Client: Which surface of the target does this nanobody cover?

Consultant: A patch of helices, strands and loops on a PadR family transcriptional regulator from Lysinibacillus alkalisoli. All structures and binding effects here are model predictions, not experimental findings.

Client: The target sequence is: MYDMFMDNNNEKWLNQLKKGMLELSVLLILKKGDSYGYEIVKTMNQLEAFTISQAAIYPVLKRLLTAQYITSYWVEVENNPARKYYKITEEGISLLTQRMVDYESLYTAIQFLDKEL

The starting nanobody, numbered sequentially along its chain, is: QVQLVESGGGLVQTGDSLRLSCAASGRTDSIFVMGWFRQAPGKERELVAAIEVSDGSTYYADFAKGRFTISRDNAKNMLYLRMSSLKPEDTAVYYCAAEAVEIKSGRLVSEQYWGQGTQVTVSS

Predicted starting complex, target first:
Amino acid sequence: MYDMFMDNNNEKWLNQLKKGMLELSVLLILKKGDSYGYEIVKTMNQLEAFTISQAAIYPVLKRLLTAQYITSYWVEVENNPARKYYKITEEGISLLTQRMVDYESLYTAIQFLDKEL
Amino acid sequence: QVQLVESGGGLVQTGDSLRLSCAASGRTDSIFVMGWFRQAPGKERELVAAIEVSDGSTYYADFAKGRFTISRDNAKNMLYLRMSSLKPEDTAVYYCAAEAVEIKSGRLVSEQYWGQGTQVTVSS
């Protein structure tokens, strides 16, 4: 019971951290090139820190679309069904840049507390 | 592997409606898009419609807009094509198709799957 409770609390903390990073990670992937949704999921899951489901990523894509940080378009692929690609916008690049600054600032502050105390 | 089996084709008359079905089985959890293609005699296979599995958004070829509707039942892994206001030029073999993404040797590799097709014949 106690060990299961402690494991659940650790998992909740890590999941909250990952949640805050999902938007940033999606934008980073799309900055490198347009991608379709399942490609984004598979790319994230190659990273040990980001083992996540389709169910977690698509709400992020929907929020980013609604806020116009990304757009989408269909591409007909020869001998395949069409693919829905996502593309980062100029507004999305600005958001990404700010989020990277924010992340670096928070990480630096944590390091200061660790080292100076 | 993924297996796709179409059904619901047949002979109909101009102006009729018809619903095609496609049952997907096997390793369906990596399918990200499904679609319908058609091939008339002597013509190249052409996209009719596609649907994104996770969010249900759809894409239609120009000839299908307003007449055809693609839909999917996620729980049953069923894909549908409702065709209305059918014309003789819609006569074709209709194929269900799916694309899945897998990781092979650390790389993303897409795989495509096709059904064997169902004949739709529209008489005047």
């Amino acid at each position: 019971m106690y060990d299961m409770f402690m494991d659940n609390n650790n998992e909740k903390w890590l999941n909250q951290l990952k949640k805050g990073m999902l938007e940033l990670s999606v934008l980073l992937i799309l900055k490198k090139g347009d991608s379709y949704g399942y490609e984004i999921v598979k790319t994230m899951n190659q990273l040990e820190a980001f083992t996540i489901s389709q169910a977690a990523i698509y709400p992020v894509l929907k929020r980013l679309l609604t806020a116009q940080y990304i757009t989408s378009y269909w591409v007909e692929v020869e001998n395949n069904p069409a693919r829905k690609y996502y593309k980062i916008t100029e507004e999305g690049i600005s958001l990404l840049t700010q989020r990277m600054v924010d992340y670096e600032s928070l990480y630096t502050a944590i390091q200061f507390l660790d080292k100076e105390l | 592997q993924v297996q796709l089996v179409e059904s619901g084709g047949g002979l109909v008359q101009t102006g009729d409606s018809l619903r095609l079905s496609c049952a997907a089985s096997g390793r369906t959890d990596s399918i990200f898009v499904m679609g319908w293609f058609r091939q008339a005699p002597g013509k190249e296979r052409e996209l009719v419609a596609a649907i994104e599995v996770s969010d249900g958004s759809t894409y239609y070829a120009d000839f299908a807009k307003g007449r055809f509707t693609i839909s999917r039942d996620n729980a049953k892994n069923m894909l549908y094509l409702r065709m209305s206001s059918l014309k003789p030029e819609d006569t074709a073999v209709y194929y269900c198709a799916a694309e899945a993404v897998e990781i092979k040797s650390g790389r993303l590799v897409s795989e495509q799957y096709w059904g064997q097709g169902t004949q739709v014949t529209v008489s005047s």

Would F32L, D55N and A97G together change its predicted binding?

Consultant: Yes, it is predicted to bind far more weakly. Originally, binder Phe32 in CDR1 rests against target Tyr38, Asp55 in CDR2 forms a salt bridge with target Lys84, and Ala97 in CDR3 meets target Pro81. The swaps remove a ring, a charge and a methyl group. No reliable pose emerges, and the blame cannot be divided.

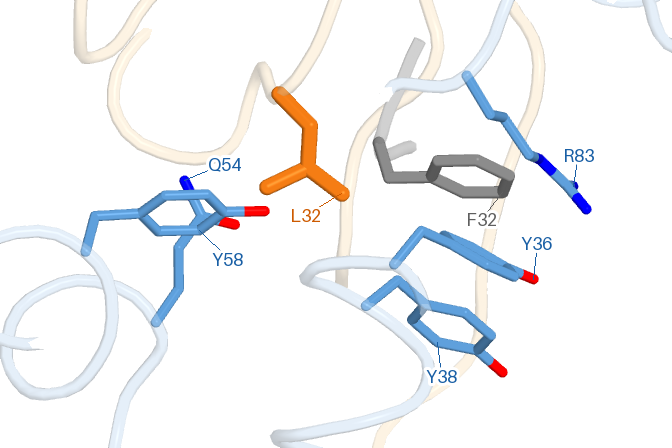
F32L near target Tyr38, with the old side chain gray, the new one orange and target residues blue. Each close-up shows one of several predicted models, with close polar atoms joined by dashes; the text follows the consensus of the predictions, so the two can differ.

Client: Quick check on V33I, E52R and S110Q: gain, loss, or wash?

Consultant: A large predicted loss, with no dependable pose. Binder Val33 in CDR1 touches target Trp74 and Pro81, Glu52 in CDR2 lies against Trp74, and Ser110 in CDR3 has no lasting contact. Arginine may be unwelcome near target Lys84, but it isn't tested alone.

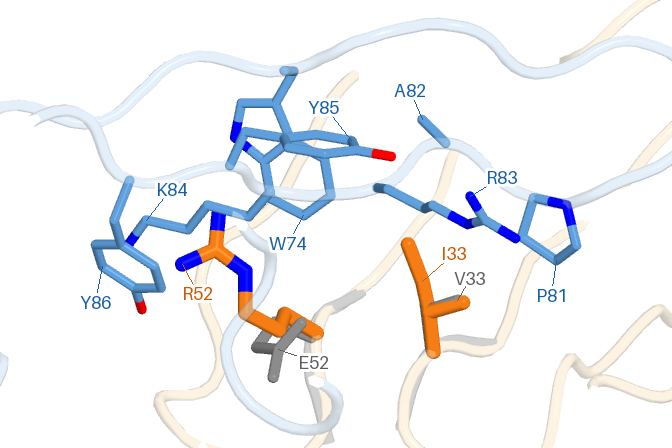
E52R and V33I laid onto the earlier pose, near target Trp74, Pro81 and Lys84.

Client: Would you expect Y59W with I103Q to destabilise the complex?

Consultant: Yes, severely, by prediction. Binder Tyr59 in CDR2 contacts target Trp74, Glu76 and Ala82, and hydrogen-bonds to Glu76. Tryptophan is bulkier and lacks the hydroxyl. Since Ile103 in CDR3 has no steady contact, Y59W is the likelier cause, though no trustworthy pose confirms it.

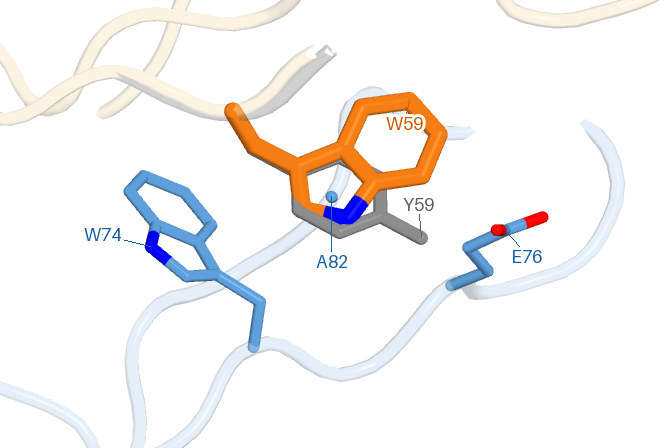
Y59W beside target Trp74, Glu76 and Ala82.

Client: Is the variant with E52F alone predicted to bind less well?

Consultant: Yes, much weaker binding is predicted. A ring might seem a natural partner for target Trp74, yet the variant finds no convincing pose. I infer that binder position 52 suits a slimmer, acidic side chain.

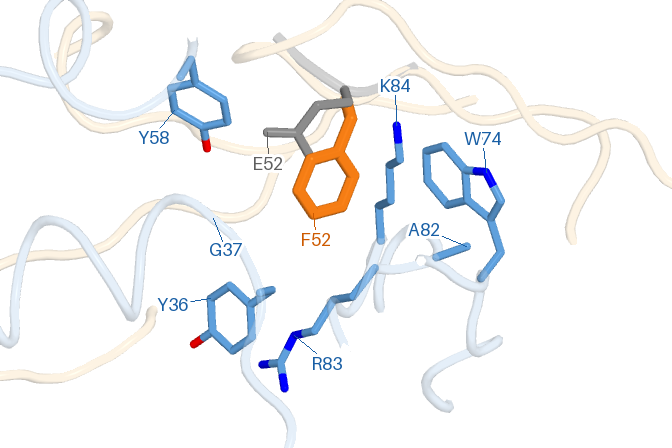
E52F laid onto the earlier pose, among target Tyr58, Trp74 and Lys84.

Client: Would F32Y, S57G and G106S make any difference?

Consultant: Yes, predicted binding is weaker. Binder position 32 keeps a ring, but glycine at 57 in CDR2 lacks the hydroxyl that hydrogen-bonds to target Lys84. Gly106 in CDR3 has no regular contact, though replacing it could restrict the loop. The pose is uncertain, so these remain possibilities.

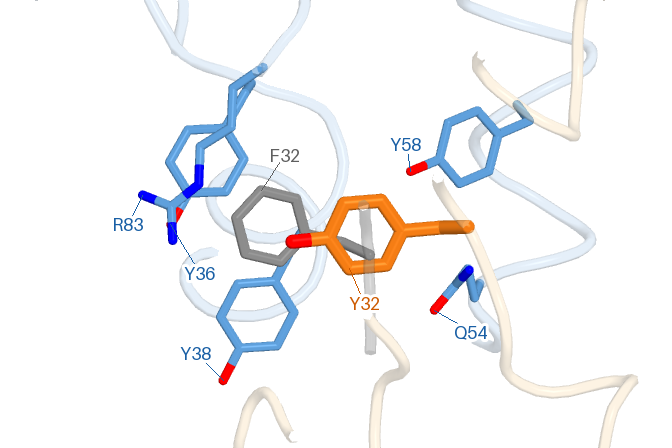
F32Y near target Tyr36 and Tyr38.

Client: S30R with D55F: gain, loss, or wash?

Consultant: A heavy computed loss, again without a credible pose. Binder Ser30 in CDR1 makes no consistent contact, whereas replacing Asp55 with phenylalanine forfeits the salt bridge to target Lys84. That is my suspect, although the added arginine could contribute.

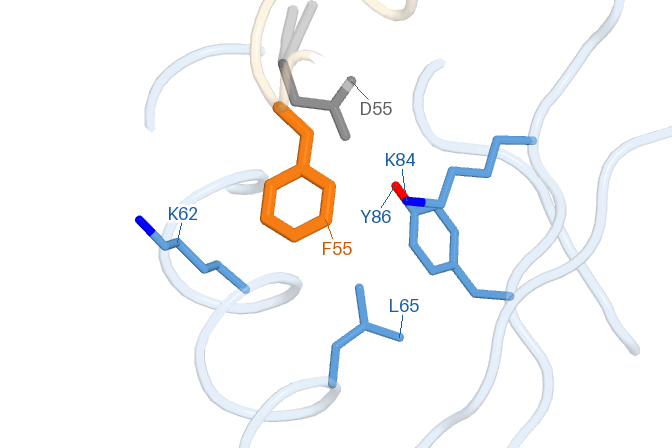
D55F near target Lys62, Lys84 and Tyr86.

Client: Should G35L destabilise the complex?

Consultant: Yes, it is predicted to be strongly destabilised. Binder Gly35, at the end of CDR1, only grazes target Pro81. With leucine the pose becomes unreliable, perhaps because the side chain fills space the target's loop needs. We still have the starting sequence as the working design.

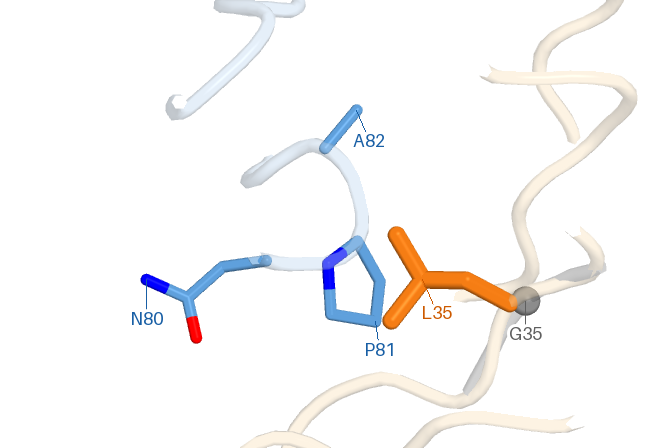
G35L laid onto the earlier pose, by target Asn80, Pro81 and Ala82.

Client: Would the variant with D55E and A98S be expected to bind less well?

Consultant: No, comparable binding is predicted. Binder Glu55 keeps the salt bridge to target Lys84, and Ser98 in CDR3 just brushes target Pro81, as alanine does. Charge seems to matter more than length at 55. Neither swap is kept.

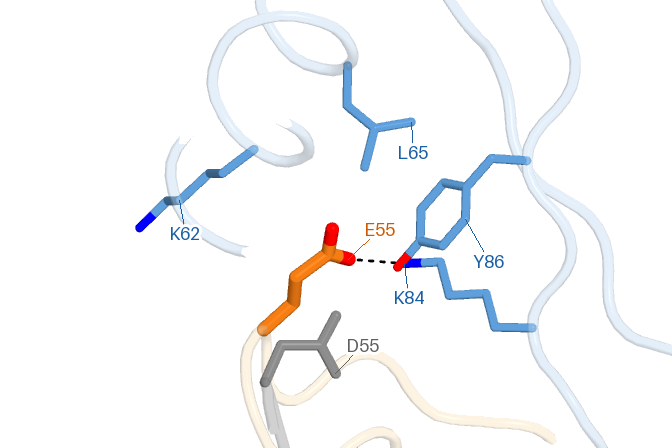
D55E near target Lys84.

Client: Would V109T and Q112L, both in CDR3, alter modelled binding?

Consultant: Yes, it is predicted to strengthen. Binder Val109 has no stable contact, but Thr109 makes a backbone hydrogen bond to target Tyr38. Leu112 sits against target Asn80, as glutamine does. Binder Ser110 also gains a backbone hydrogen bond to Tyr38, and Glu99 a hydrogen bond to Asn80. The loop may settle better, though neither swap can claim the credit. Both enter the working design.

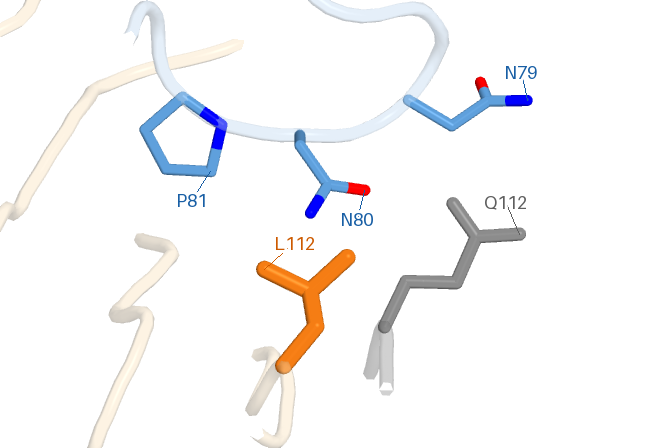
Q112L beside target Asn79, Asn80 and Pro81.

Client: And E52F on this background: gain, loss, or wash?

Consultant: A large predicted loss. Binder Glu52's contact with target Trp74 gives way to no definite pose, so the CDR3 changes don't rescue it.

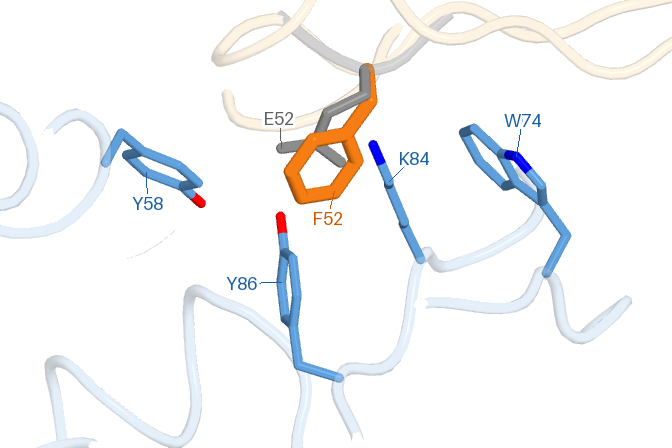
E52F laid onto the earlier pose, near target Tyr58, Trp74 and Lys84.

Client: Would you expect E52F with V101S to destabilise the complex?

Consultant: Yes, the computed complex is far less stable, with no settled pose. Binder Val101 in CDR3 leans on target Tyr38, and serine offers less nonpolar surface. But E52F is so damaging alone that this says little about position 101.

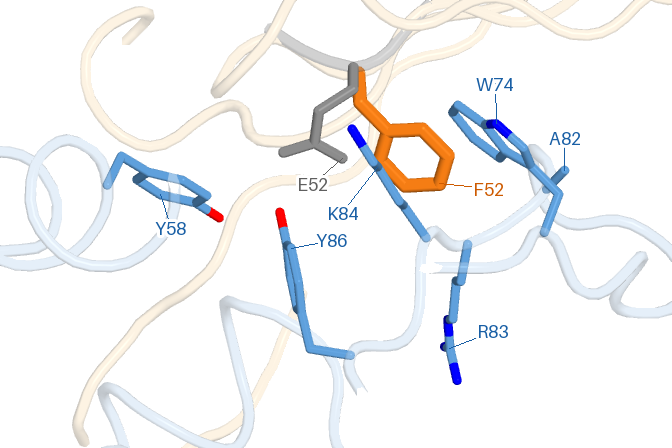
E52F laid onto the earlier pose, by target Trp74, Arg83 and Lys84.

Client: Is the variant with F32Y and L108Y predicted to bind less well than the working design?

Consultant: No, similar binding is expected. Binder Tyr32 contacts target Tyr36 and Tyr38, just as phenylalanine does here. In CDR3, Tyr108 retains leucine's contacts with target Lys42 and Asn45, but loses Val41 and a backbone hydrogen bond to Tyr38. The larger ring brings no evident advantage here, and both swaps are dropped.

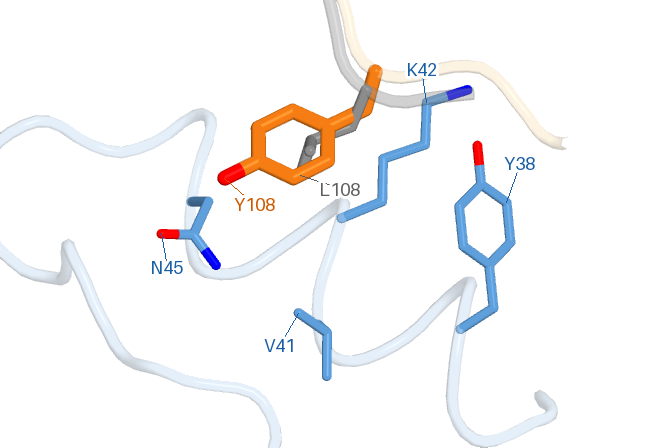
L108Y near target Tyr38, Val41, Lys42 and Asn45.

Client: Would S54Y change computed binding?

Consultant: Yes, stronger binding is predicted. Binder Ser54 in CDR2 touches only target Tyr58, while tyrosine also reaches target Gln54 and Ala55. Covering more of that helix plausibly outweighs binder Phe32 losing contact with target Tyr36. This swap joins the working design.

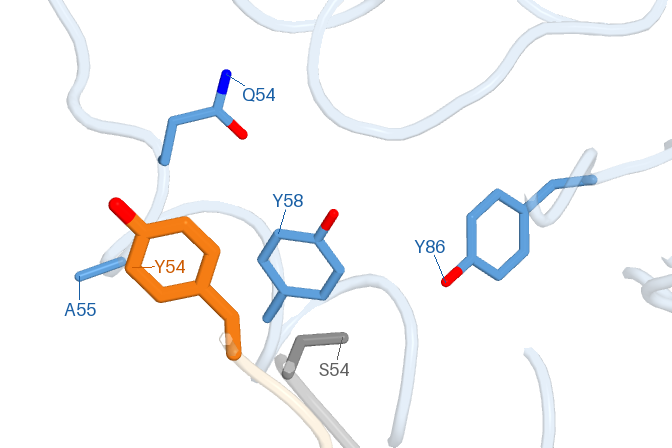
S54Y against target Gln54, Ala55 and Tyr58.

Client: E52F with L108Y: gain, loss, or wash?

Consultant: A predicted loss. Binder Phe52 lies against target Tyr58, Trp74 and Lys84, but cannot make the hydrogen bond Glu52 now has with Tyr58. Binder Tyr108 extends leucine's contact with target Lys42 to Val41 and Asn45, and hydrogen-bonds to target Ile52's backbone. Meanwhile, binder Tyr54, Ser57 and Val101 lose packing against target Ala55, Lys84 and Tyr38, respectively. Given its history, E52F is the likelier cause. Neither swap stays.

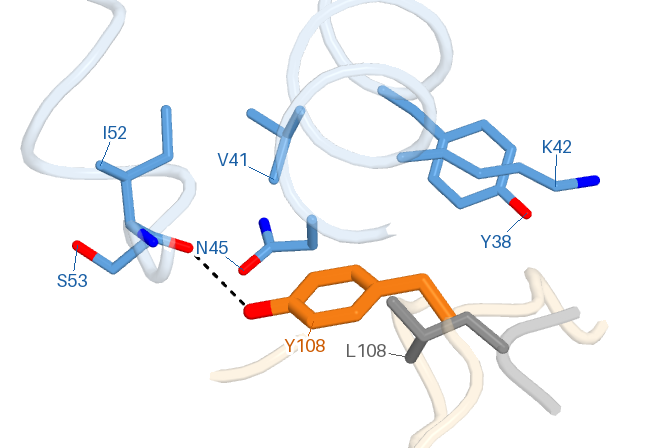
L108Y near target Val41, Lys42, Asn45 and Ile52.

Client: Would V33T, L108Y and S110K destabilise the complex?

Consultant: No, it is predicted to be stabilised. Binder Thr33 keeps valine's contact with target Pro81, which binder Ala50 and Glu99 now touch too. Binder Tyr108 spreads from target Lys42 to Tyr38, Val41 and Asn45, and hydrogen-bonds to target Gln54. Binder Lys110 preserves serine's packing and backbone hydrogen bond with Tyr38, though it puts positive charge near target Arg83. Wider coverage by Tyr108 may help, but its other variants don't improve, so credit belongs to the trio. All three are kept.

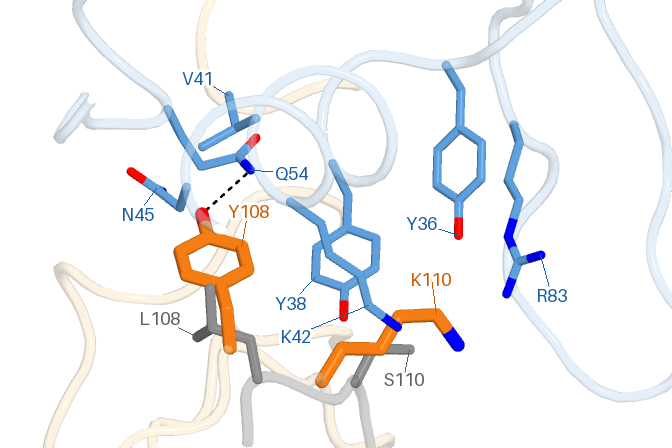
L108Y and S110K among target Tyr38, Lys42, Gln54 and Arg83.

Client: Which design comes out best?

Consultant: That one, carrying V33T, S54Y, L108Y, V109T, S110K and Q112L. It is predicted to bind far better than the start, with a confidently modelled interface.

Its sequence is: QVQLVESGGGLVQTGDSLRLSCAASGRTDSIFTMGWFRQAPGKERELVAAIEVYDGSTYYADFAKGRFTISRDNAKNMLYLRMSSLKPEDTAVYYCAAEAVEIKSGRYTKELYWGQGTQVTVSS

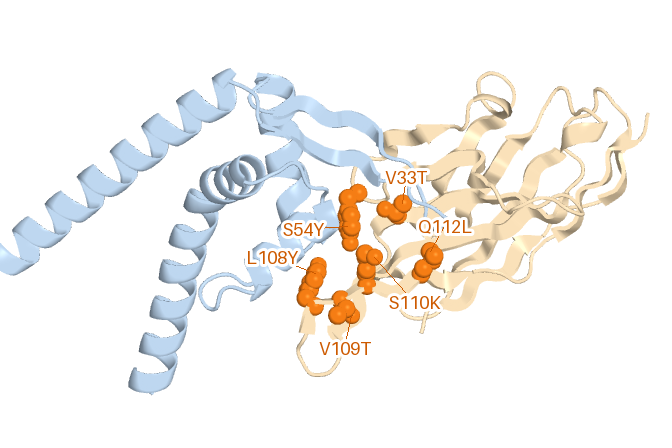
The final complex, target pale blue and binder pale orange, with changed side chains as orange spheres.

Client: So what does this target want from a binder?

Consultant: Along its strands, the predictions favor acidic and polar partners: an acid at binder 55 and Ser57 for target Lys84, Glu99 for target Arg83, and Tyr59 for target Trp74 and Glu76. Binder Glu52 lies on Trp74 while hydrogen-bonding to target Tyr58.

On the helices, they favor rings at binder 32 and 54, and at 108 in the right company, with CDR3's backbone bonding to target Tyr38. Around target Pro81, they favor small residues at binder 33 and 35.

They argue against phenylalanine at binder 52 and leucine at 35. Less certainly, since those swaps come with others, they also disfavor arginine at 52, tryptophan at 59 and losing the charge at 55.